The target is an acyl carrier protein from Alphaproteobacteria: METVDQEVRSRISAALQEIVGRPVAVADETDIVNDLGLDSLAIMNFVMALEDEYDISMPLDRMAEVQTVGDLVRTIEELRGDSRK

The starting nanobody, numbered sequentially along its chain: DVQLVESGGGSVQAGGSLRLSCAASGKTISTYIVGWFRQAPGKEREGVAAGDWRDGRTYYADSVKGRFTVSLDNAENTVYLQMNSLKPEDTALYYCAAVRGAGLFIFFAEFYDYWGQGTQVTVSS

The predicted pose of the binder on its target:
Amino acid sequence: METVDQEVRSRISAALQEIVGRPVAVADETDIVNDLGLDSLAIMNFVMALEDEYDISMPLDRMAEVQTVGDLVRTIEELRGDSRK
Amino acid sequence: DVQLVESGGGSVQAGGSLRLSCAASGKTISTYIVGWFRQAPGKEREGVAAGDWRDGRTYYADSVKGRFTVSLDNAENTVYLQMNSLKPEDTALYYCAAVRGAGLFIFFAEFYDYWGQGTQVTVSS
């Protein structure tokens, strides 16, 4: 049985690796800004890449609650769920 | 609303230290994310350090990592920015700012709701 959660995690990891330029170990508790050292431009590119990948819009008020990879996974799943309905 | 007043700026020689204060009134500052931003003449405002006091996470721009430290004094409702090993490139007007949540955008000034007037830091070579 496939899980959507695992698929989303895999795509987030790939997007981060592309931006950081090296393999990154991501876990639910990984702090996207602090543990990965992303500057403002990198964060913006990352968010835009995910919006394009999933054909979603990430409202700023929702993104203000996202700090970790786990937070991001839950947010994407919620936004995809709204889109699919 | 929370009101923020910065102090502690001044002139110092390269290699010196300064401690900036961000005194808050109206609300308990420890329930906010507090970010320190700076702006040099002709440049964009940039984030340098931030603290989320609810979980104790701190954030630093690469240019100041290892030299600057952000901390909280709950009793004084005040956040500090300790600046060590100062360089002429650190010369700027420094602002503290507060917001309830910033997420990935901890260093995006546009996310911060409350701002101080700023305090000048000048580092001479």

Every structure and effect described here is a computed prediction, with no experiment to confirm it.

Predicted binding to the target after the binder substitutions D52Y, G101P, F105L and F111Y is reduced. Neither this variant nor the starting design is placed reliably on the target, so contacts cannot explain the difference. The starting design remains the incumbent, the best so far and the basis for the next variant.

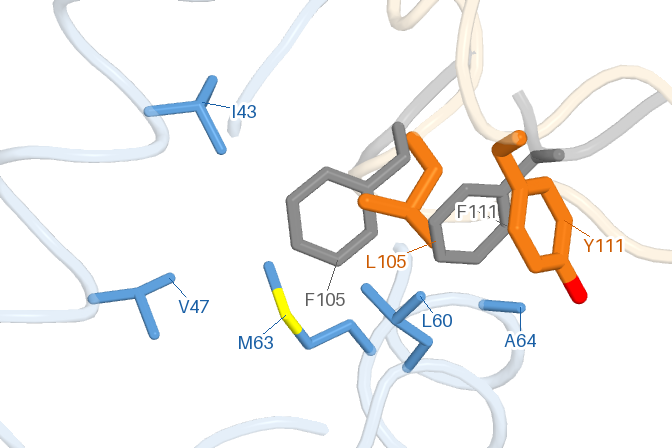
F105L and F111Y near target I43, V47, L60 and M63, with old side chains gray, new ones orange and target residues blue. Dashes in these pictures mark polar contacts in a single prediction; the text goes by what most predictions agree on, which may be fewer bonds.

With D55Q, F108Q and F111Y present, the binder's hold is expected to loosen. Glutamine replaces a charge in CDR2 and a ring in CDR3, and the binding mode stays uncertain.

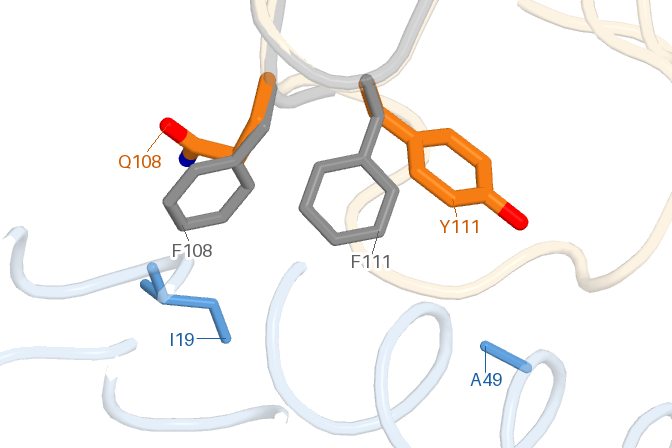
F108Q and F111Y near target I19 and A49, with the old binder overlaid on the new pose.

Here is the prediction for the D52E and L104F variant: it binds worse. Both side chains grow while keeping their character, but there is no trustworthy interface to interpret.

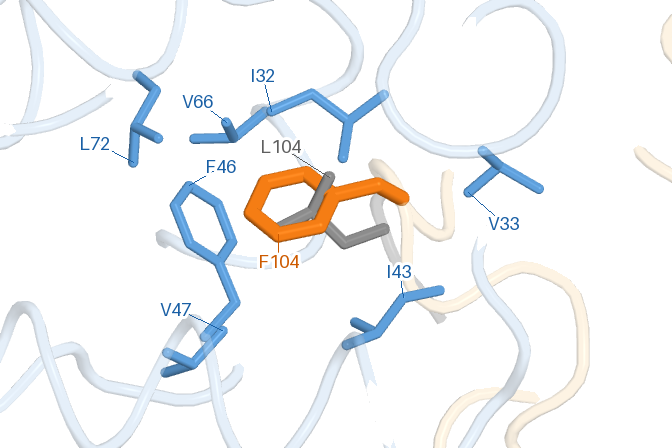
L104F among target I32, I43, F46, V47 and V66.

Modelled binding after R57F and Y59I is reduced. CDR2 trades polar groups for hydrophobic ones without finding a definite site.

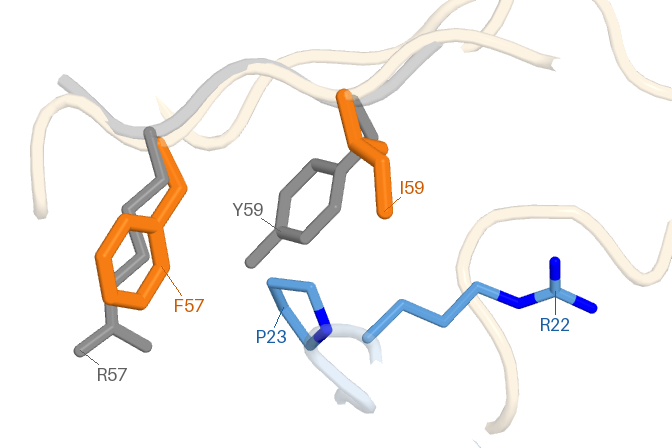
R57F and Y59I near target R22 and P23, with the old binder overlaid on the new pose.

Provided R57K and A102W are present, the predicted hold loosens. Position 57 stays positive and CDR3 gains a bulky indole, with placement still unresolved.

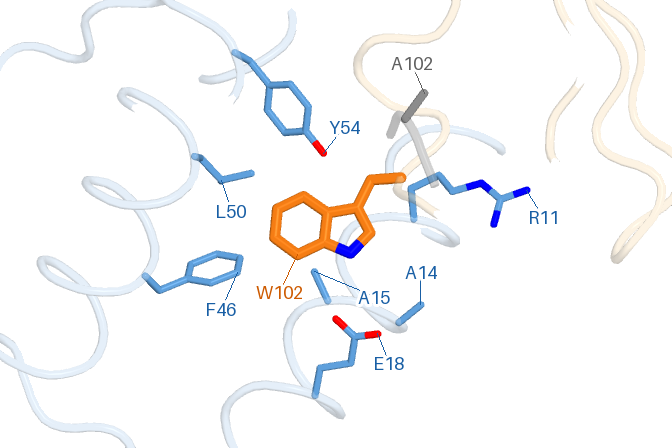
A102W near target A14, A15 and F46, with the old binder overlaid on the new pose.

For the G103N, L104F, F107L and E110S variant, the forecast is weaker binding. CDR3 gives up a flexible glycine and a negative charge and relocates a ring, yielding no dependable contacts.

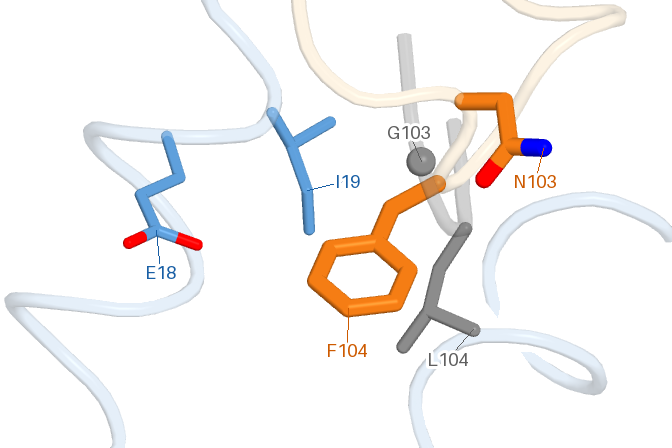
G103N and L104F near target E18 and I19, with the old binder overlaid on the new pose.

Computed binding after L104A, F105A, F108P and F111I is reduced. Stripping so much hydrophobic surface from CDR3 may leave less to bury, though the structure is too uncertain to confirm that.

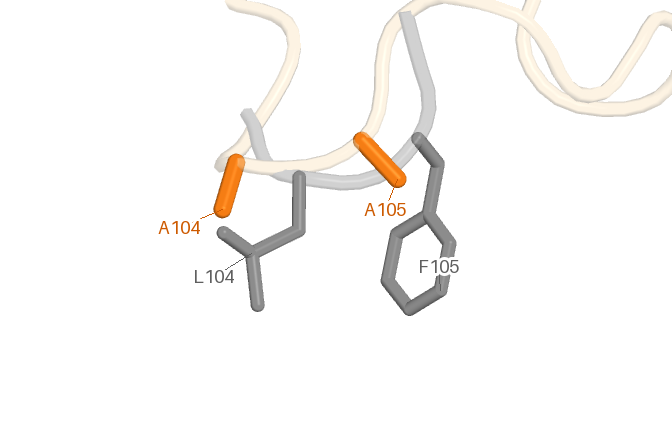
L104A and F105A, with the old binder overlaid on the new pose and no target residue in drawing range.

With Y59N, F105Q, F108W and F111L in place, the hold is predicted to loosen. Amides replace rings at 59 and 105, and again no clear binding mode emerges.

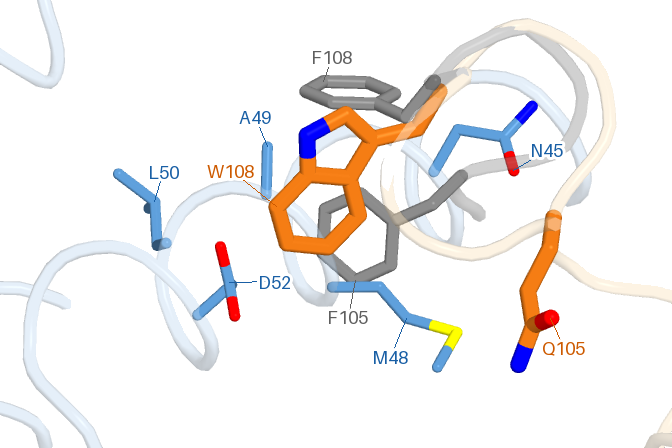
F105Q and F108W near target N45, M48 and A49, with the old binder overlaid on the new pose.

The prediction for the G103Y and L104F variant is that it binds worse. Extra aromatic bulk in CDR3 does not settle the binder on the target, and the starting design is still the incumbent.

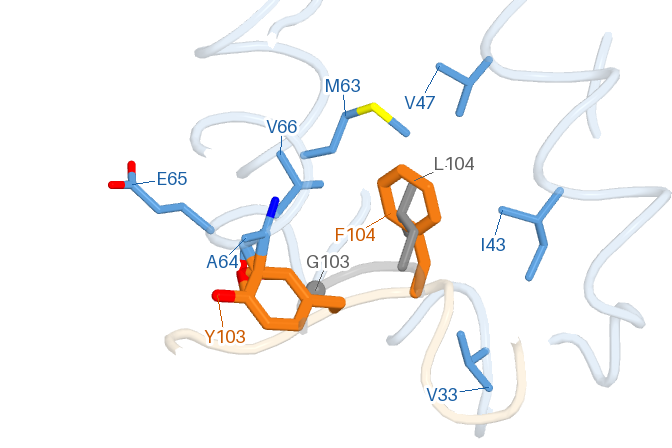
G103Y and L104F near target I43, M63, A64 and V66.

Predicted binding after G101K and F107W is improved, and the binder now takes a defined position. Its K101 lies against target E65 and forms a salt bridge that glycine could not supply, while its W107 rests on target D39. The charge pair plausibly helps orient CDR3, although neither substitution is tested alone. Both pass into the new incumbent.

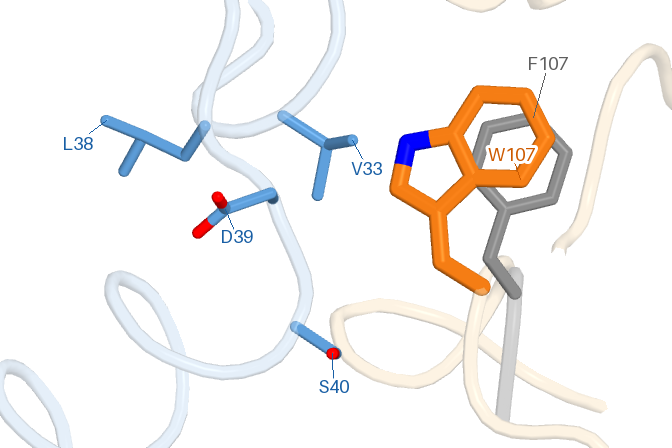
F107W beside target V33, L38, D39 and S40.

Provided D52E, R57K, L104F and F105L are present, the modelled hold tightens. Binder L104 lay against target I32 and V66; F104 also reaches V33, I43, F46, V47, M63 and L72, and adds a backbone hydrogen bond with M63 to the existing one with V66. The ring appears to fill a hydrophobic pocket that leucine only entered. Next door, the smaller L105 keeps target M63, gives up I43 and L60, and picks up A64.

In CDR2, the longer E52 hydrogen-bonds to target Q67, which aspartate only grazed, and K57 preserves arginine's salt bridge with target D31. All four substitutions carry forward with shared credit. Each appeared earlier in a losing variant, so their value probably depends on the surrounding sequence.

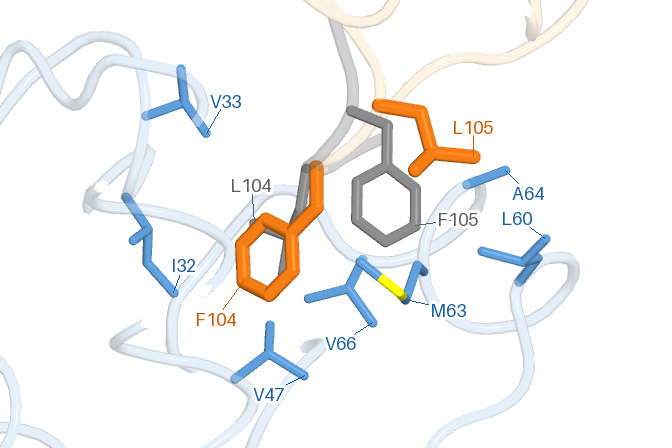
L104F and F105L among target I32, V47, L60, M63 and V66.

Here is the forecast for the Y59W, G103Y, F104Y and W107Q variant: it binds far worse, and its placement becomes unreliable. In the incumbent, Y59 hydrogen-bonds to target D31 and Q67, G103 to the backbone of target A64, and W107 to that of target L38. Disturbing these bonds could be costly, as could burying a tyrosine hydroxyl in the nonpolar pocket around position 104. The causes cannot be separated.

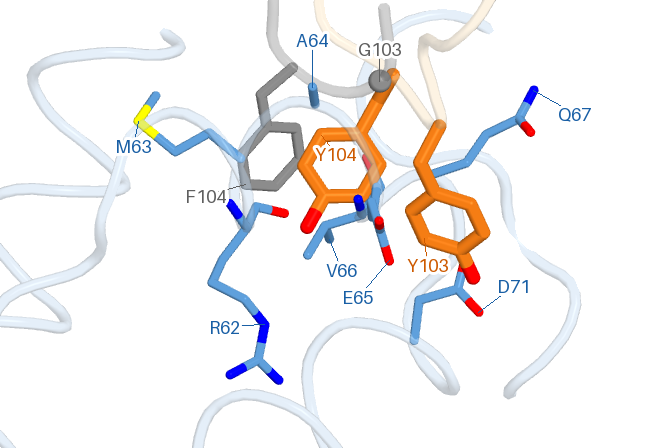
G103Y and F104Y near target M63, A64 and V66, with the variant overlaid on the earlier pose.

Computed binding after W107L and F108M is sharply reduced. Binder L107 merely brushes target S40, surrendering tryptophan's bond to L38 and its packing against D39. Binder M108 covers target S40 and M44 as phenylalanine did. Elsewhere, E52 loses its bond to target Q67 and F104 loses touch with target V33 and F46, suggesting a shift that spreads beyond the substituted sites.

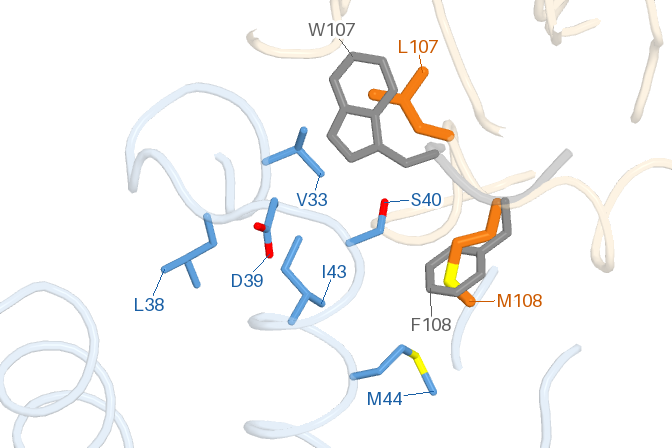
W107L and F108M beside target L38, D39, S40 and M44.

With K101G, F104L, L105F and F108I present, the hold is expected to loosen greatly. Positions 101, 104 and 105 revert to their starting residues, and the defined binding mode disappears. Removing both the charge that pairs with target E65 and the pocket-filling ring is a likely cause, though the branched I108 may contribute.

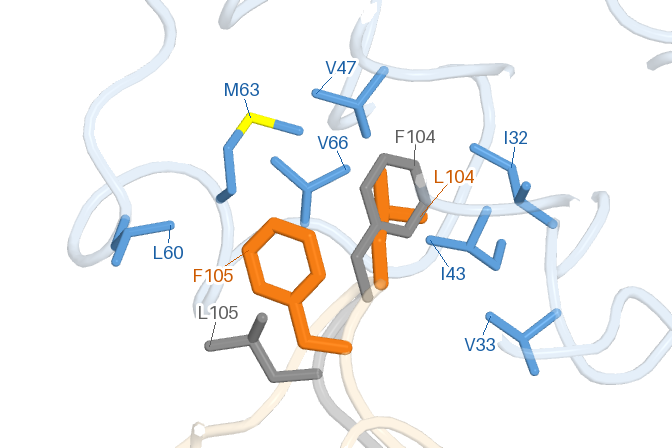
F104L and L105F among target I32, I43, L60, M63 and V66.

For the F108M and F111P variant, the prediction is weaker binding. Binder F108 sat against target S40 and M44, whereas M108 only skims S40 and I43. Proline retains little of F111's contact with target L60. Binder I106 and W107 gain packing on target V33 and S40 respectively, but Y59 loses its bond to target D31, and F104 loses target V33 and its backbone bond with M63. The losses apparently outweigh the gains.

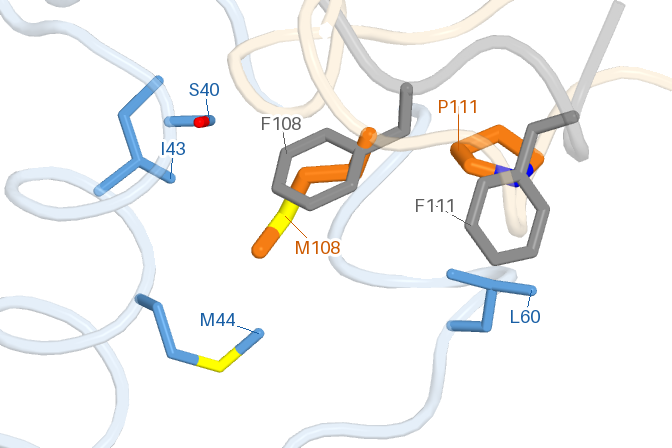
F108M and F111P near target S40, I43, M44 and L60.

Modelled binding after E52K, D55H and G103D is greatly reduced, leaving no credible placement. The incumbent's E52 bonds to target Q67, which its D55 lightly touches, and its G103 pairs with the backbone of target A64. Changing the CDR2 charges may upset the contacts around target Q67, while aspartate at 103 could crowd the backbone pairing or repel target E65.

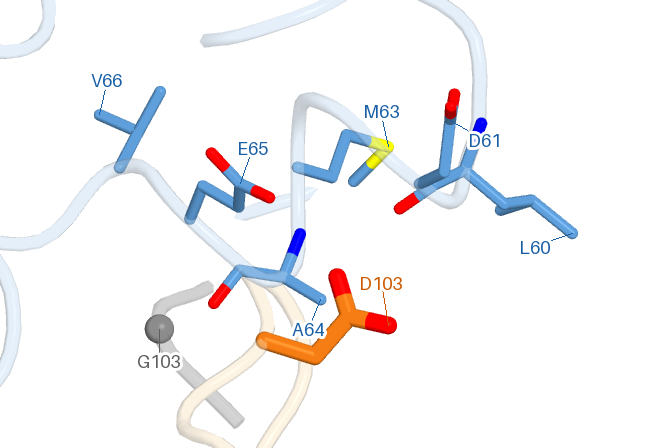
G103D near target D61, A64 and E65, with the variant overlaid on the earlier pose.

Provided W107L, F108M and F111P are present, the predicted hold tightens greatly, and this variant becomes the incumbent. Binder L107 trades tryptophan's contacts with target L38 and D39 for a light touch on V33 and S40. M108 keeps target S40 and M44, and P111 leaves target L60 without finding a steady partner. Elsewhere, binder E110 now packs against target L60, I106 meets target V33, and D55 takes over from E52 in bonding to target Q67. F104 loses target V33 and F46.

Both M108 pairs lost, so P111 helps when L107 and M108 are present, and L107 helps when M108 and P111 are. Because neither L107 nor P111 makes much contact, direct packing does not explain the gain. Proline may favor a loop shape that suits the smaller leucine better than tryptophan.

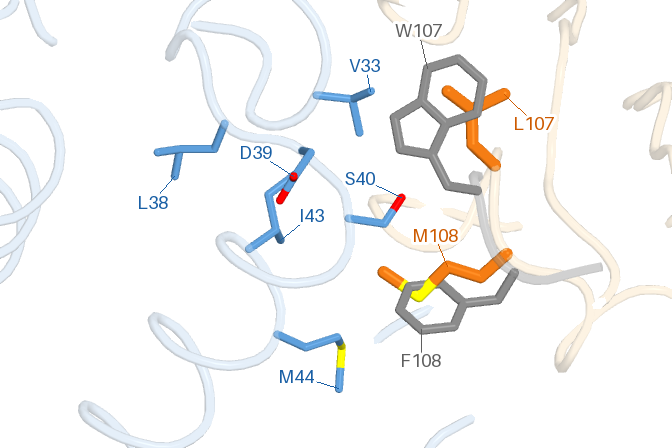
W107L and F108M beside target V33, D39, S40 and M44.

Here is the prediction for the Y59L and G103A variant: it binds far worse and no longer docks convincingly. Leucine cannot reproduce Y59's hydrogen bonds to target D31 and Q67, and may fit less well against V33 and N34. Even a methyl group at 103 could hinder the backbone's approach to target A64. Either substitution, or both, may be responsible.

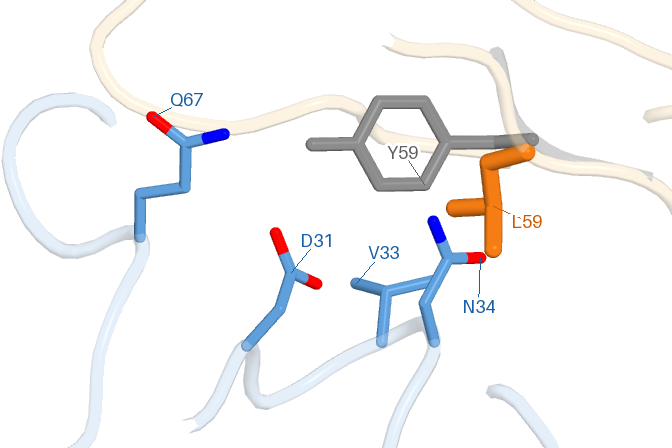
Y59L near target D31, V33, N34 and Q67, with the variant overlaid on the earlier pose.

Predicted binding after K57R and L105W is sharply reduced, and the binder's position becomes uncertain. The incumbent's K57 pairs with target D31, and its L105 rests on target L60 and M63. Arginine made the same salt bridge earlier, so crowding by tryptophan is the likelier explanation, though it is not isolated. The incumbent stands.

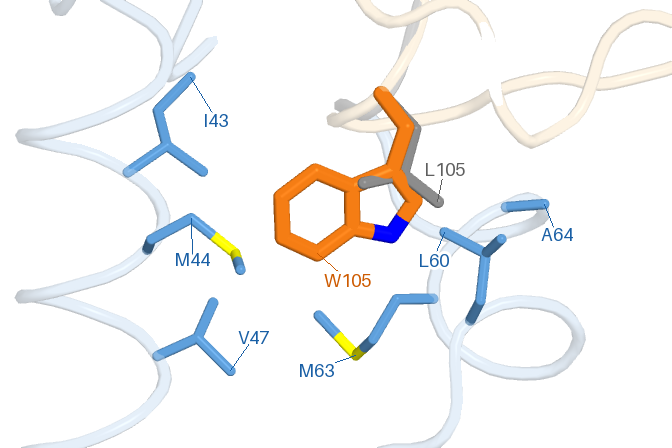
L105W near target I43, V47, L60 and M63.

The best design overall, predicted to bind far better than the start, carries D52E, R57K, G101K, L104F, F105L, F107L, F108M and F111P: DVQLVESGGGSVQAGGSLRLSCAASGKTISTYIVGWFRQAPGKEREGVAAGEWRDGKTYYADSVKGRFTVSLDNAENTVYLQMNSLKPEDTALYYCAAVRKAGFLILMAEPYDYWGQGTQVTVSS

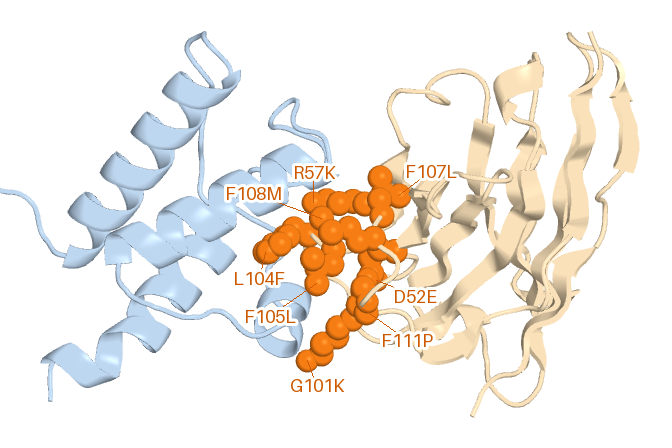
The whole final complex, with the target pale blue, the binder pale orange and side chains that differ from the start as orange spheres.

The predictions favor a hydrophobic CDR3 center with polar contacts around it. Phenylalanine at binder position 104 fills the pocket formed by target I32, I43, V47, M63 and V66. Medium-sized nonpolar side chains surround it: L105 on target L60 and M63, I106 on target V33, and M108 on target S40 and M44. The backbone of binder A102 and G103 bonds to target A64, and that of F104 to target V66.

At the edges, the favored binder offers positive charges at 57 and 101 for target D31 and E65, tyrosine at 59 for target D31 and Q67, aspartate at 55 for target Q67, and the T58 backbone for target N34. Binder L107, M108 and P111 are favored as a set, since both partial combinations tried lose ground. On evidence from combined substitutions only, the predictions discourage replacing binder Y59, G103 or K101, making 52 positive, adding a hydroxyl at 104, and placing tryptophan at 105.